A lone glutamate sits near the end of a helix, among lysines and small nonpolar residues, on the site we are considering. The target is small ribosomal subunit protein bS20 from unclassified Candidatus Dependentiae, and the binder is a nanobody. Every structure and binding effect here is inferred by computation, not observed.

Target: MANTKSAKKNIRKSEQRRLVNASRRTAVKTSIKKVNVALEAGATKEVAEQLLRTVSAELGRAKSKGTIHRNAAARRMSRLAKKVAGAYATK

Starting nanobody: DVQLVESGGGSVQAGGSLRLSCAASGKTSGIDAMGWFRQAPGKEREGVAAGIVGDDFTYYADSVKGRFTVSLDNAENTVYLQMNSLKPEDTALYYCAAFVILDTPRRPGAVYYYWGQGTQVTVSS

Here is the predicted structure of the unmutated complex.
Amino acid sequence: MANTKSAKKNIRKSEQRRLVNASRRTAVKTSIKKVNVALEAGATKEVAEQLLRTVSAELGRAKSKGTIHRNAAARRMSRLAKKVAGAYATK
Amino acid sequence: DVQLVESGGGSVQAGGSLRLSCAASGKTSGIDAMGWFRQAPGKEREGVAAGIVGDDFTYYADSVKGRFTVSLDNAENTVYLQMNSLKPEDTALYYCAAFVILDTPRRPGAVYYYWGQGTQVTVSS
Repeated sequence: MANTKSAKKNIRKSEQRRLVNASRRTAVKTSIKKVNVALEAGATKEVAEQLLRTVSAELGRAKSKGTIHRNAAARRMSRLAKKVAGAYATK
Repeated sequence: DVQLVESGGGSVQAGGSLRLSCAASGKTSGIDAMGWFRQAPGKEREGVAAGIVGDDFTYYADSVKGRFTVSLDNAENTVYLQMNSLKPEDTALYYCAAFVILDTPRRPGAVYYYWGQGTQVTVSS
């Protein structure tokens, strides 16, 4: 028979996990926004590639923690990397 | 729809300062970033500075680093550009921009912009 204290602790633990996952998803979205903002503002190739490495790290963390499926992470990274490469292809 | 209203432009001597502001109104909840662009006569429009809504990240063009500071007031949906140590080459029409970053299967990584009317900054030597 579960006691009331154990049930309350499980509810707090579940809610805390939900908040951490939301923060991790936000970190991924923000890192992608940084790449896009930098590209649209005319950043150098070096700056864009540094920001892309941050996206890779954030996607890797989200994948390993189960926040995002491995195929979805790979697809997002591939699309963004192609966009960055395309922006500097003629330089 | 989003409307952007710039203010703060004007004429100043080299070495002087100006502060631009741009208030966004309308359906602002979808804005991901705000920033400033400029266009001098006979030149292409160039990015100056930008920030991300809800984050500390800022980007600056190399030509303005250390002299200009961009900041966002999320509560007021307003972006600012503090311009110090102004030079004659900073003379341009300055545009506020708001960015919506779209990432759908059909249009991955697409960016949509809202633009202000522009505010003139003139720096005389």

Numbering runs sequentially along each chain. Each variant is built on the current lead, initially the starting nanobody, and replaces it only by improving on it.

Does D32E make this binder stickier to the target? In CDR1, Asp32 rests against the target's Lys33 and forms a salt bridge with it.

Prediction: No, less sticky. Glutamate keeps both interactions, so the contacts do not explain the loss.

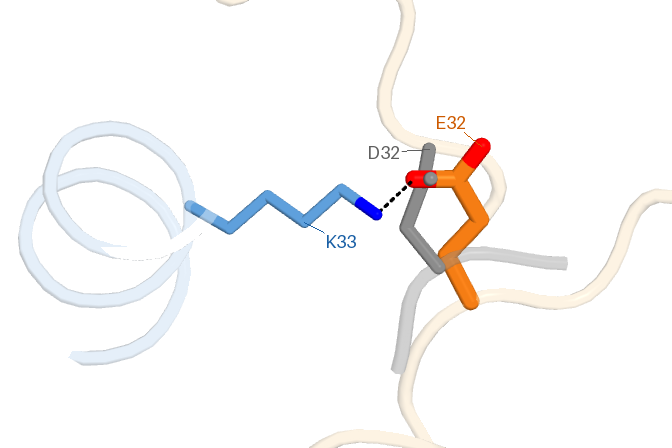
D32E beside target Lys33, with the old side chain gray, the new one orange and target residues blue. Here and below, any dashes link polar atoms that lie close in one sampled model; only those that persist from model to model count as bonds in the text.

Good or bad for binding: D32R/A50Y? Asp32 pairs with the target's Lys33, while Ala50 in CDR2 grazes its Val37.

Prediction: Bad. The nanobody docks differently, with Arg32 brushing the target's Ser23 and Thr26, and Tyr50 against its Leu19. Charge reversal, added bulk or both may displace it.

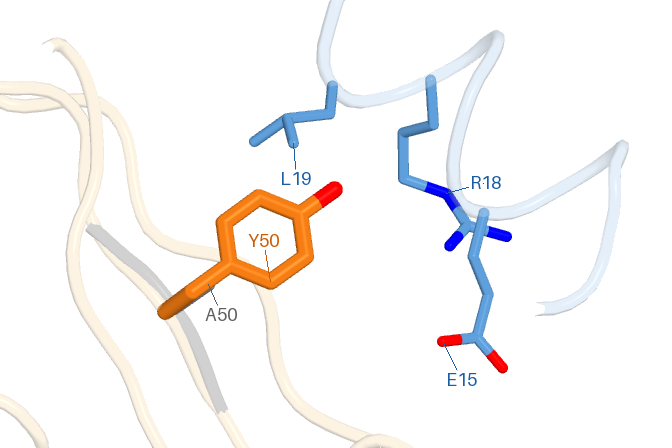
A50Y with target Glu15, Arg18 and Leu19, the old binder overlaid on the new pose.

How would I101T change the binder's engagement with the target? Ile101 in CDR3 lies against the target's Lys33 and Asn36.

Prediction: It weakens engagement. No reliable pose emerges. Threonine is smaller and more polar, and perhaps covers this surface poorly.

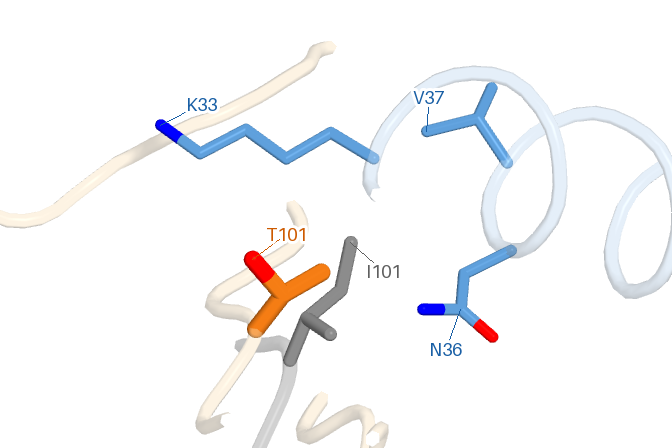
I101T with target Lys33, Asn36 and Val37.

If the binder carried D32L/F57N, would its binding get stronger? Asp32 pairs with the target's Lys33, and Phe57 in CDR2 leans on its Lys34 and Leu51.

Prediction: No, it would weaken greatly. The docking becomes uncertain. A charge and an aromatic ring disappear together, so either could be responsible.

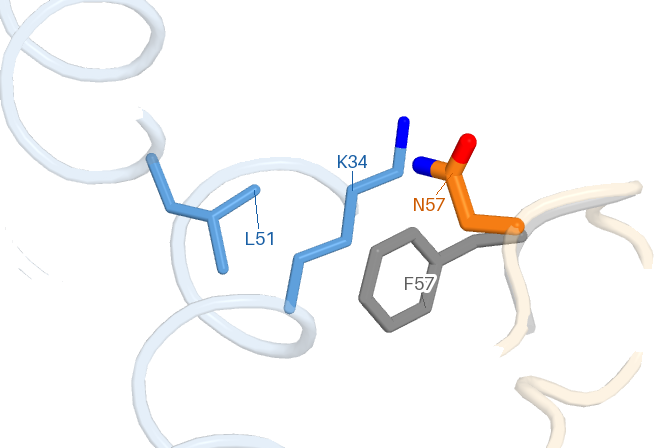
F57N with target Lys34 and Leu51, the variant overlaid on the earlier pose.

Does I52R/F99Y make this binder stickier? Ile52 in CDR2 nestles against the target's Lys33 and Lys34, while Phe99 in CDR3 touches its Glu40.

Prediction: No, far less sticky. There is no dependable pose. Arginine beside the lysines may be repelled, though we cannot separate its effect from the tyrosine's.

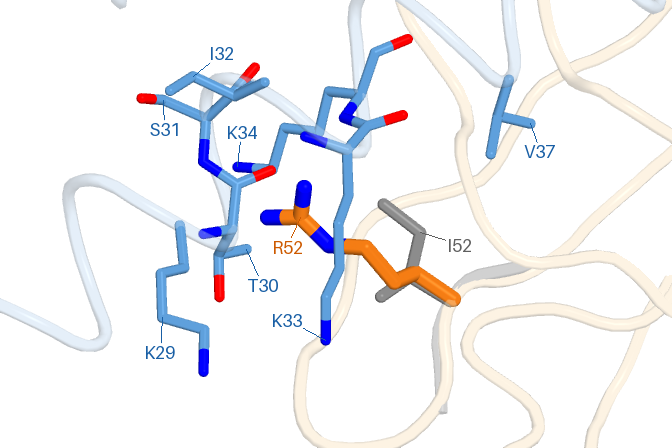
I52R with target residues Lys29 through Lys34 and Val37, the variant overlaid on the earlier pose.

Good or bad for binding: I101P? Ile101 contacts the target's Lys33 and Asn36.

Prediction: Very bad. The complex cannot be placed with confidence. Like threonine, proline lacks isoleucine's reach, and it may also distort the loop.

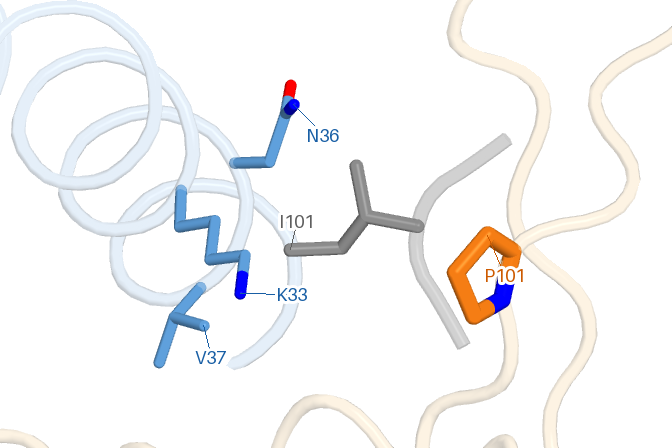
I101P with target Lys33, Asn36 and Val37.

How would D55S/F57P change engagement? In CDR2, Asp55 touches the target's Thr30 and forms a salt bridge with its Lys34, while Phe57 covers Lys34 and Leu51.

Prediction: It weakens engagement. The pose is left in doubt, plausibly because Lys34 loses its charge partner and its aromatic cover at once.

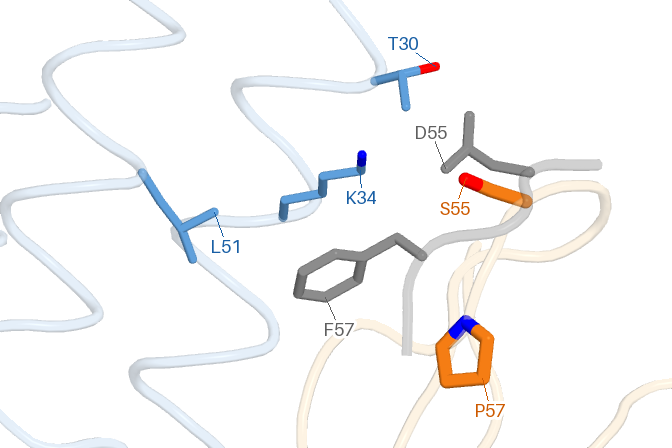
D55S/F57P with target Thr30, Lys34 and Leu51.

If the binder carried P108E, would its binding get stronger? Pro108 in CDR3 rests on the target's Arg79.

Prediction: No, it would stay about the same. Glu108 forms a salt bridge with Arg79, but the binder's Val111 leaves the target's Asn36. The gain and loss may cancel.

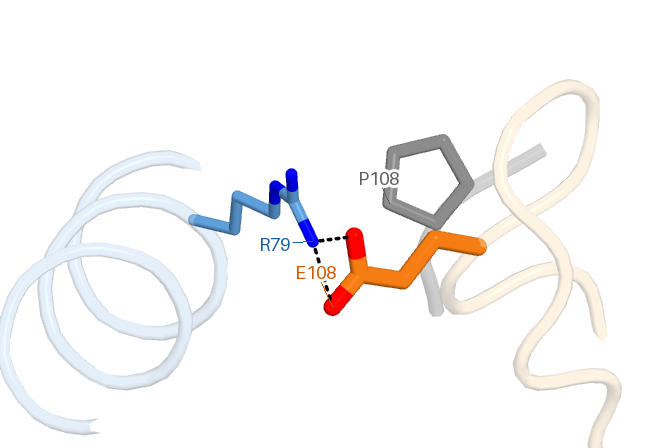
P108E with target Arg79.

Does I52L/T58A make this binder stickier? Ile52 meets the target's Lys33 and Lys34, while Thr58, also in CDR2, has no persistent contact.

Prediction: Yes, stickier, and this becomes the current lead. Leu52 meets the same lysines, and Ala58 makes no lasting contact either. Leucine may fit their carbon chains better, but the contacts reveal no cause and neither substitution is tested alone.

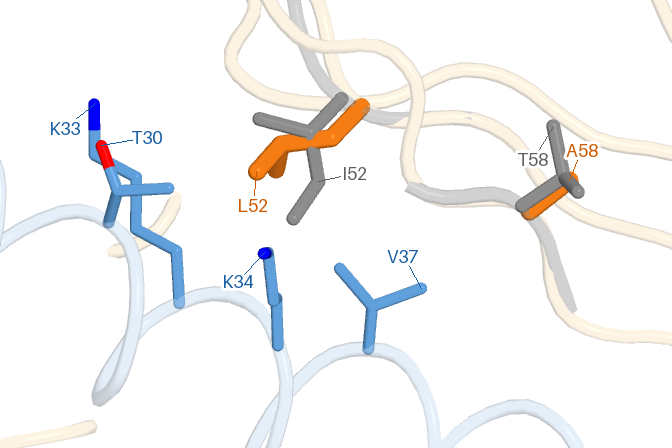
I52L/T58A with target Thr30, Lys33, Lys34 and Val37.

Good or bad for binding: D103T/Y113F? In CDR3, Asp103 forms a salt bridge with the target's Arg76, and Tyr113 both leans on and hydrogen-bonds to its Glu40.

Prediction: Neither good nor bad. Thr103 only skims the target's Ile32, and Phe113 stays against Glu40 without the hydrogen bond. A new backbone hydrogen bond from the binder's Pro105 to the target's Arg79 may compensate.

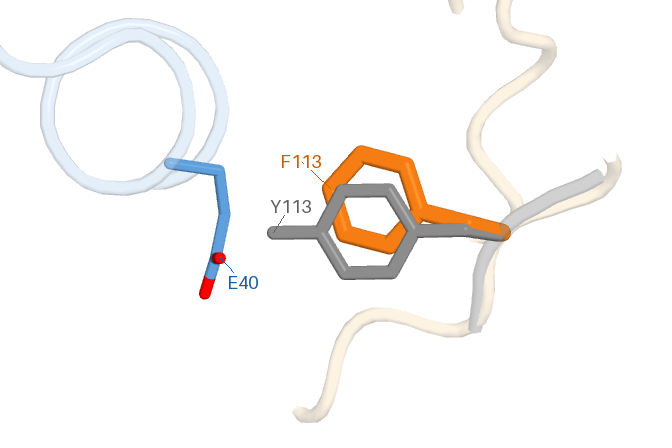
Y113F with target Glu40.

How would L52K change engagement? Leu52 lies along the target's Lys33 and Lys34.

Prediction: It weakens engagement sharply. No convincing pose remains. This substitution stands alone, suggesting that positive charge is unwelcome beside these lysines.

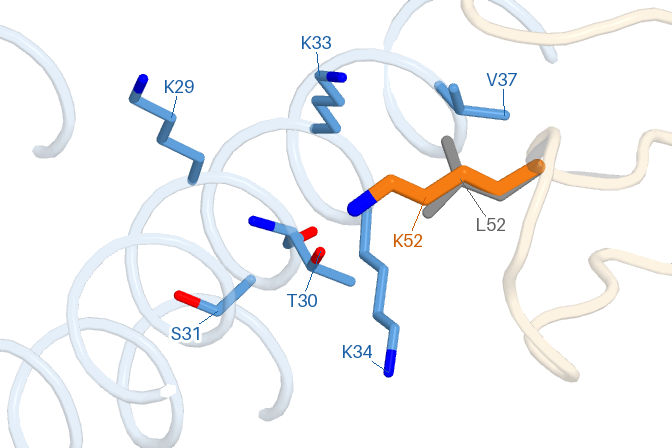
L52K with target Lys29, Thr30, Ser31, Lys33, Lys34 and Val37, the variant overlaid on the earlier pose.

If the binder carried F57W, would its binding get stronger? Phe57 spans the target's Lys34 and Leu51.

Prediction: Yes, it would get stronger, and this is now the current lead. Trp57 keeps those contacts and reaches the target's Val37, probably burying more nonpolar surface with its larger ring system. The Pro105 backbone bond to Arg79 appears here too.

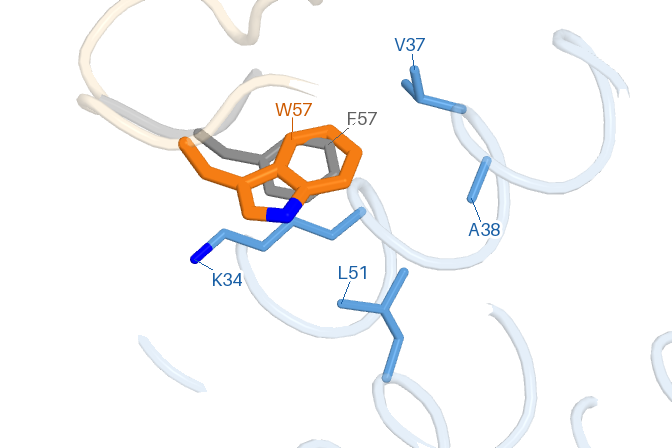
F57W with target Lys34, Val37, Ala38 and Leu51.

Does L52F/G109L make this binder stickier? Leu52 touches the target's Lys33 and Lys34, while the backbone of Gly109 in CDR3 hydrogen-bonds to its Lys83.

Prediction: No, much less sticky. Phe52 adds the target's Val37, and Leu109 adds its Leu80 while keeping the backbone bond. Yet Trp57 loses Val37, Ile101 loses Asn36 and Pro105 loses Arg79. Bulk at either position may push neighbors out of place.

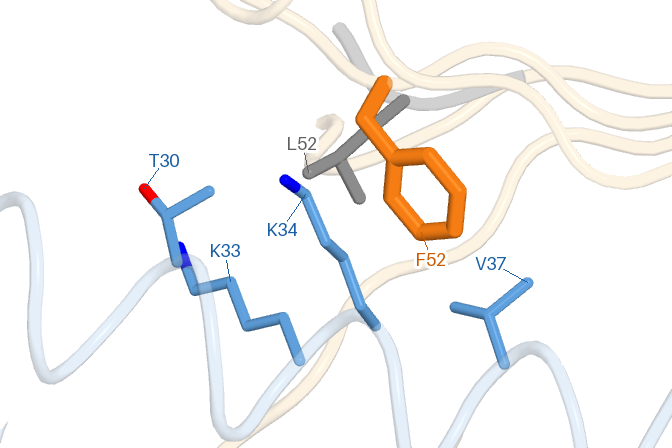
L52F with target Thr30, Lys33, Lys34 and Val37.

Good or bad for binding: F99R? Phe99 sits against the target's Glu40.

Prediction: Good, so it joins the current lead. Arg99 forms a salt bridge with Glu40 and lies against the target's Val37, likely suiting both with its charged tip and carbon stem. The binder's Leu52 gains Val37, its Tyr59 gains Ala38, and its framework Gly47 makes a backbone-to-backbone hydrogen bond with Ala41. These gains apparently outweigh Ile101 leaving Lys33 and Asn36, and Asp103 leaving Arg76.

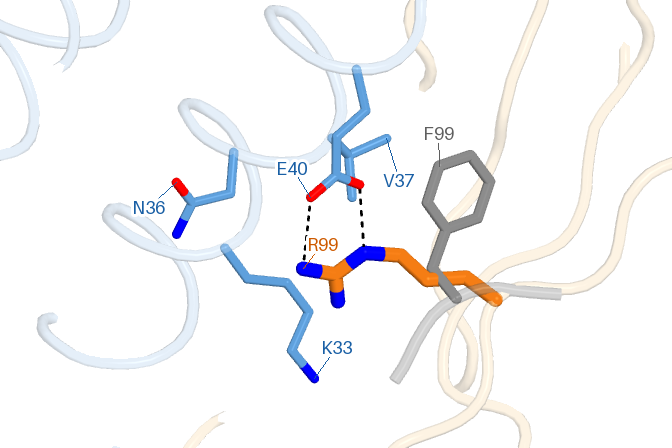
F99R with target Lys33, Asn36, Val37 and Glu40.

How would L52F alone change engagement? Leu52 now contacts the target's Lys33, Lys34 and Val37.

Prediction: It weakens engagement severely. Phe52 touches the same residues and Asp32 adds a backbone hydrogen bond with Lys33, but Tyr59 loses Ala38. The ring may be too bulky here, though the contacts hardly explain so large a drop.

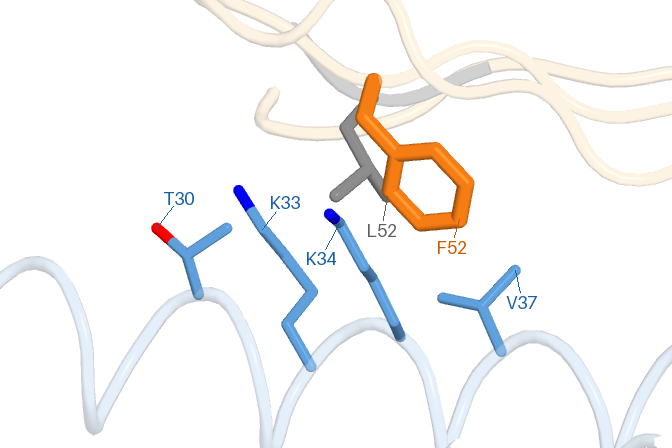
L52F with target Thr30, Lys33, Lys34 and Val37.

If the binder carried W57D, would its binding get stronger? Trp57 covers the target's Lys34, Val37 and Leu51.

Prediction: No, it would weaken greatly. Asp57 forms a salt bridge with Lys34, but the pose shifts: Asp32 loses its salt bridge with Lys33, and the binder's Phe37 and Gly47 lose their contacts with Ala41. A charge pair seems a poor replacement for broad nonpolar cover.

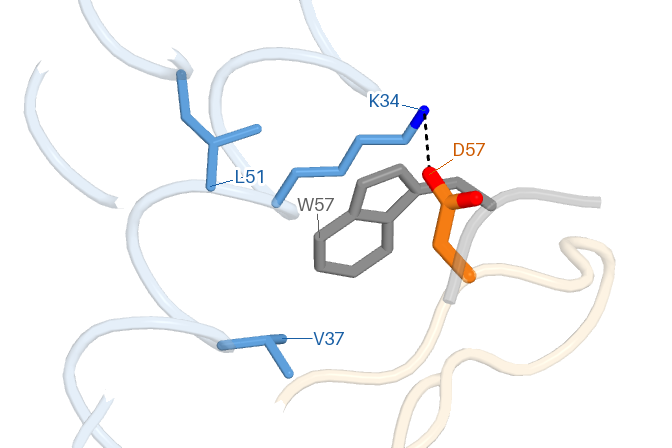
W57D with target Lys34, Val37 and Leu51.

The best design overall carries I52L/F57W/T58A/F99R. It is predicted to bind far better than the starting nanobody, with a confidently modelled interface.

Final nanobody: DVQLVESGGGSVQAGGSLRLSCAASGKTSGIDAMGWFRQAPGKEREGVAAGLVGDDWAYYADSVKGRFTVSLDNAENTVYLQMNSLKPEDTALYYCAARVILDTPRRPGAVYYYWGQGTQVTVSS

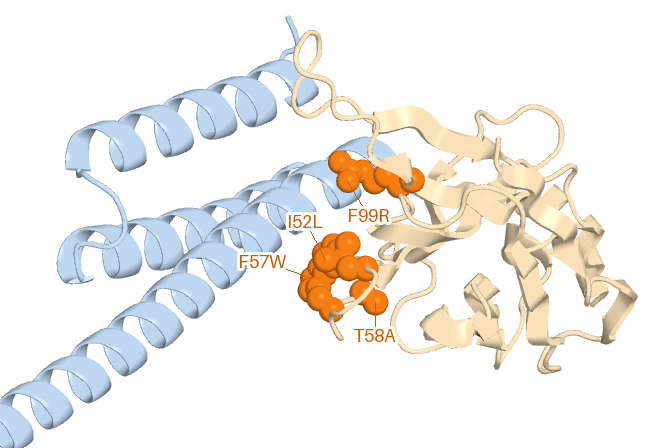
The final complex, target pale blue and binder pale orange, with side chains that differ from the start as orange spheres.

So what does this target want? The predictions favor a nonpolar center with complementary charges around it. Binder position 57 does best with a large aromatic, tryptophan, over the target's Lys34, Val37 and Leu51, and position 52 with a medium aliphatic such as leucine. Aspartates at 32 and 55 meet the target's Lys33 and Lys34, while arginine at 99 pairs with its Glu40. The binder's Tyr113 also meets Glu40, though its hydroxyl may be dispensable, and its Phe37, Gly47 and Tyr59 gather around the target's Ala41.

The predictions argue against positive charge or phenylalanine at 52, small residues at 57, and lengthening or replacing Asp32. They also disfavor threonine or proline at 101, although those were tried only while Ile101 still touched the target. Above all, they caution against trading the central packing for an extra salt bridge.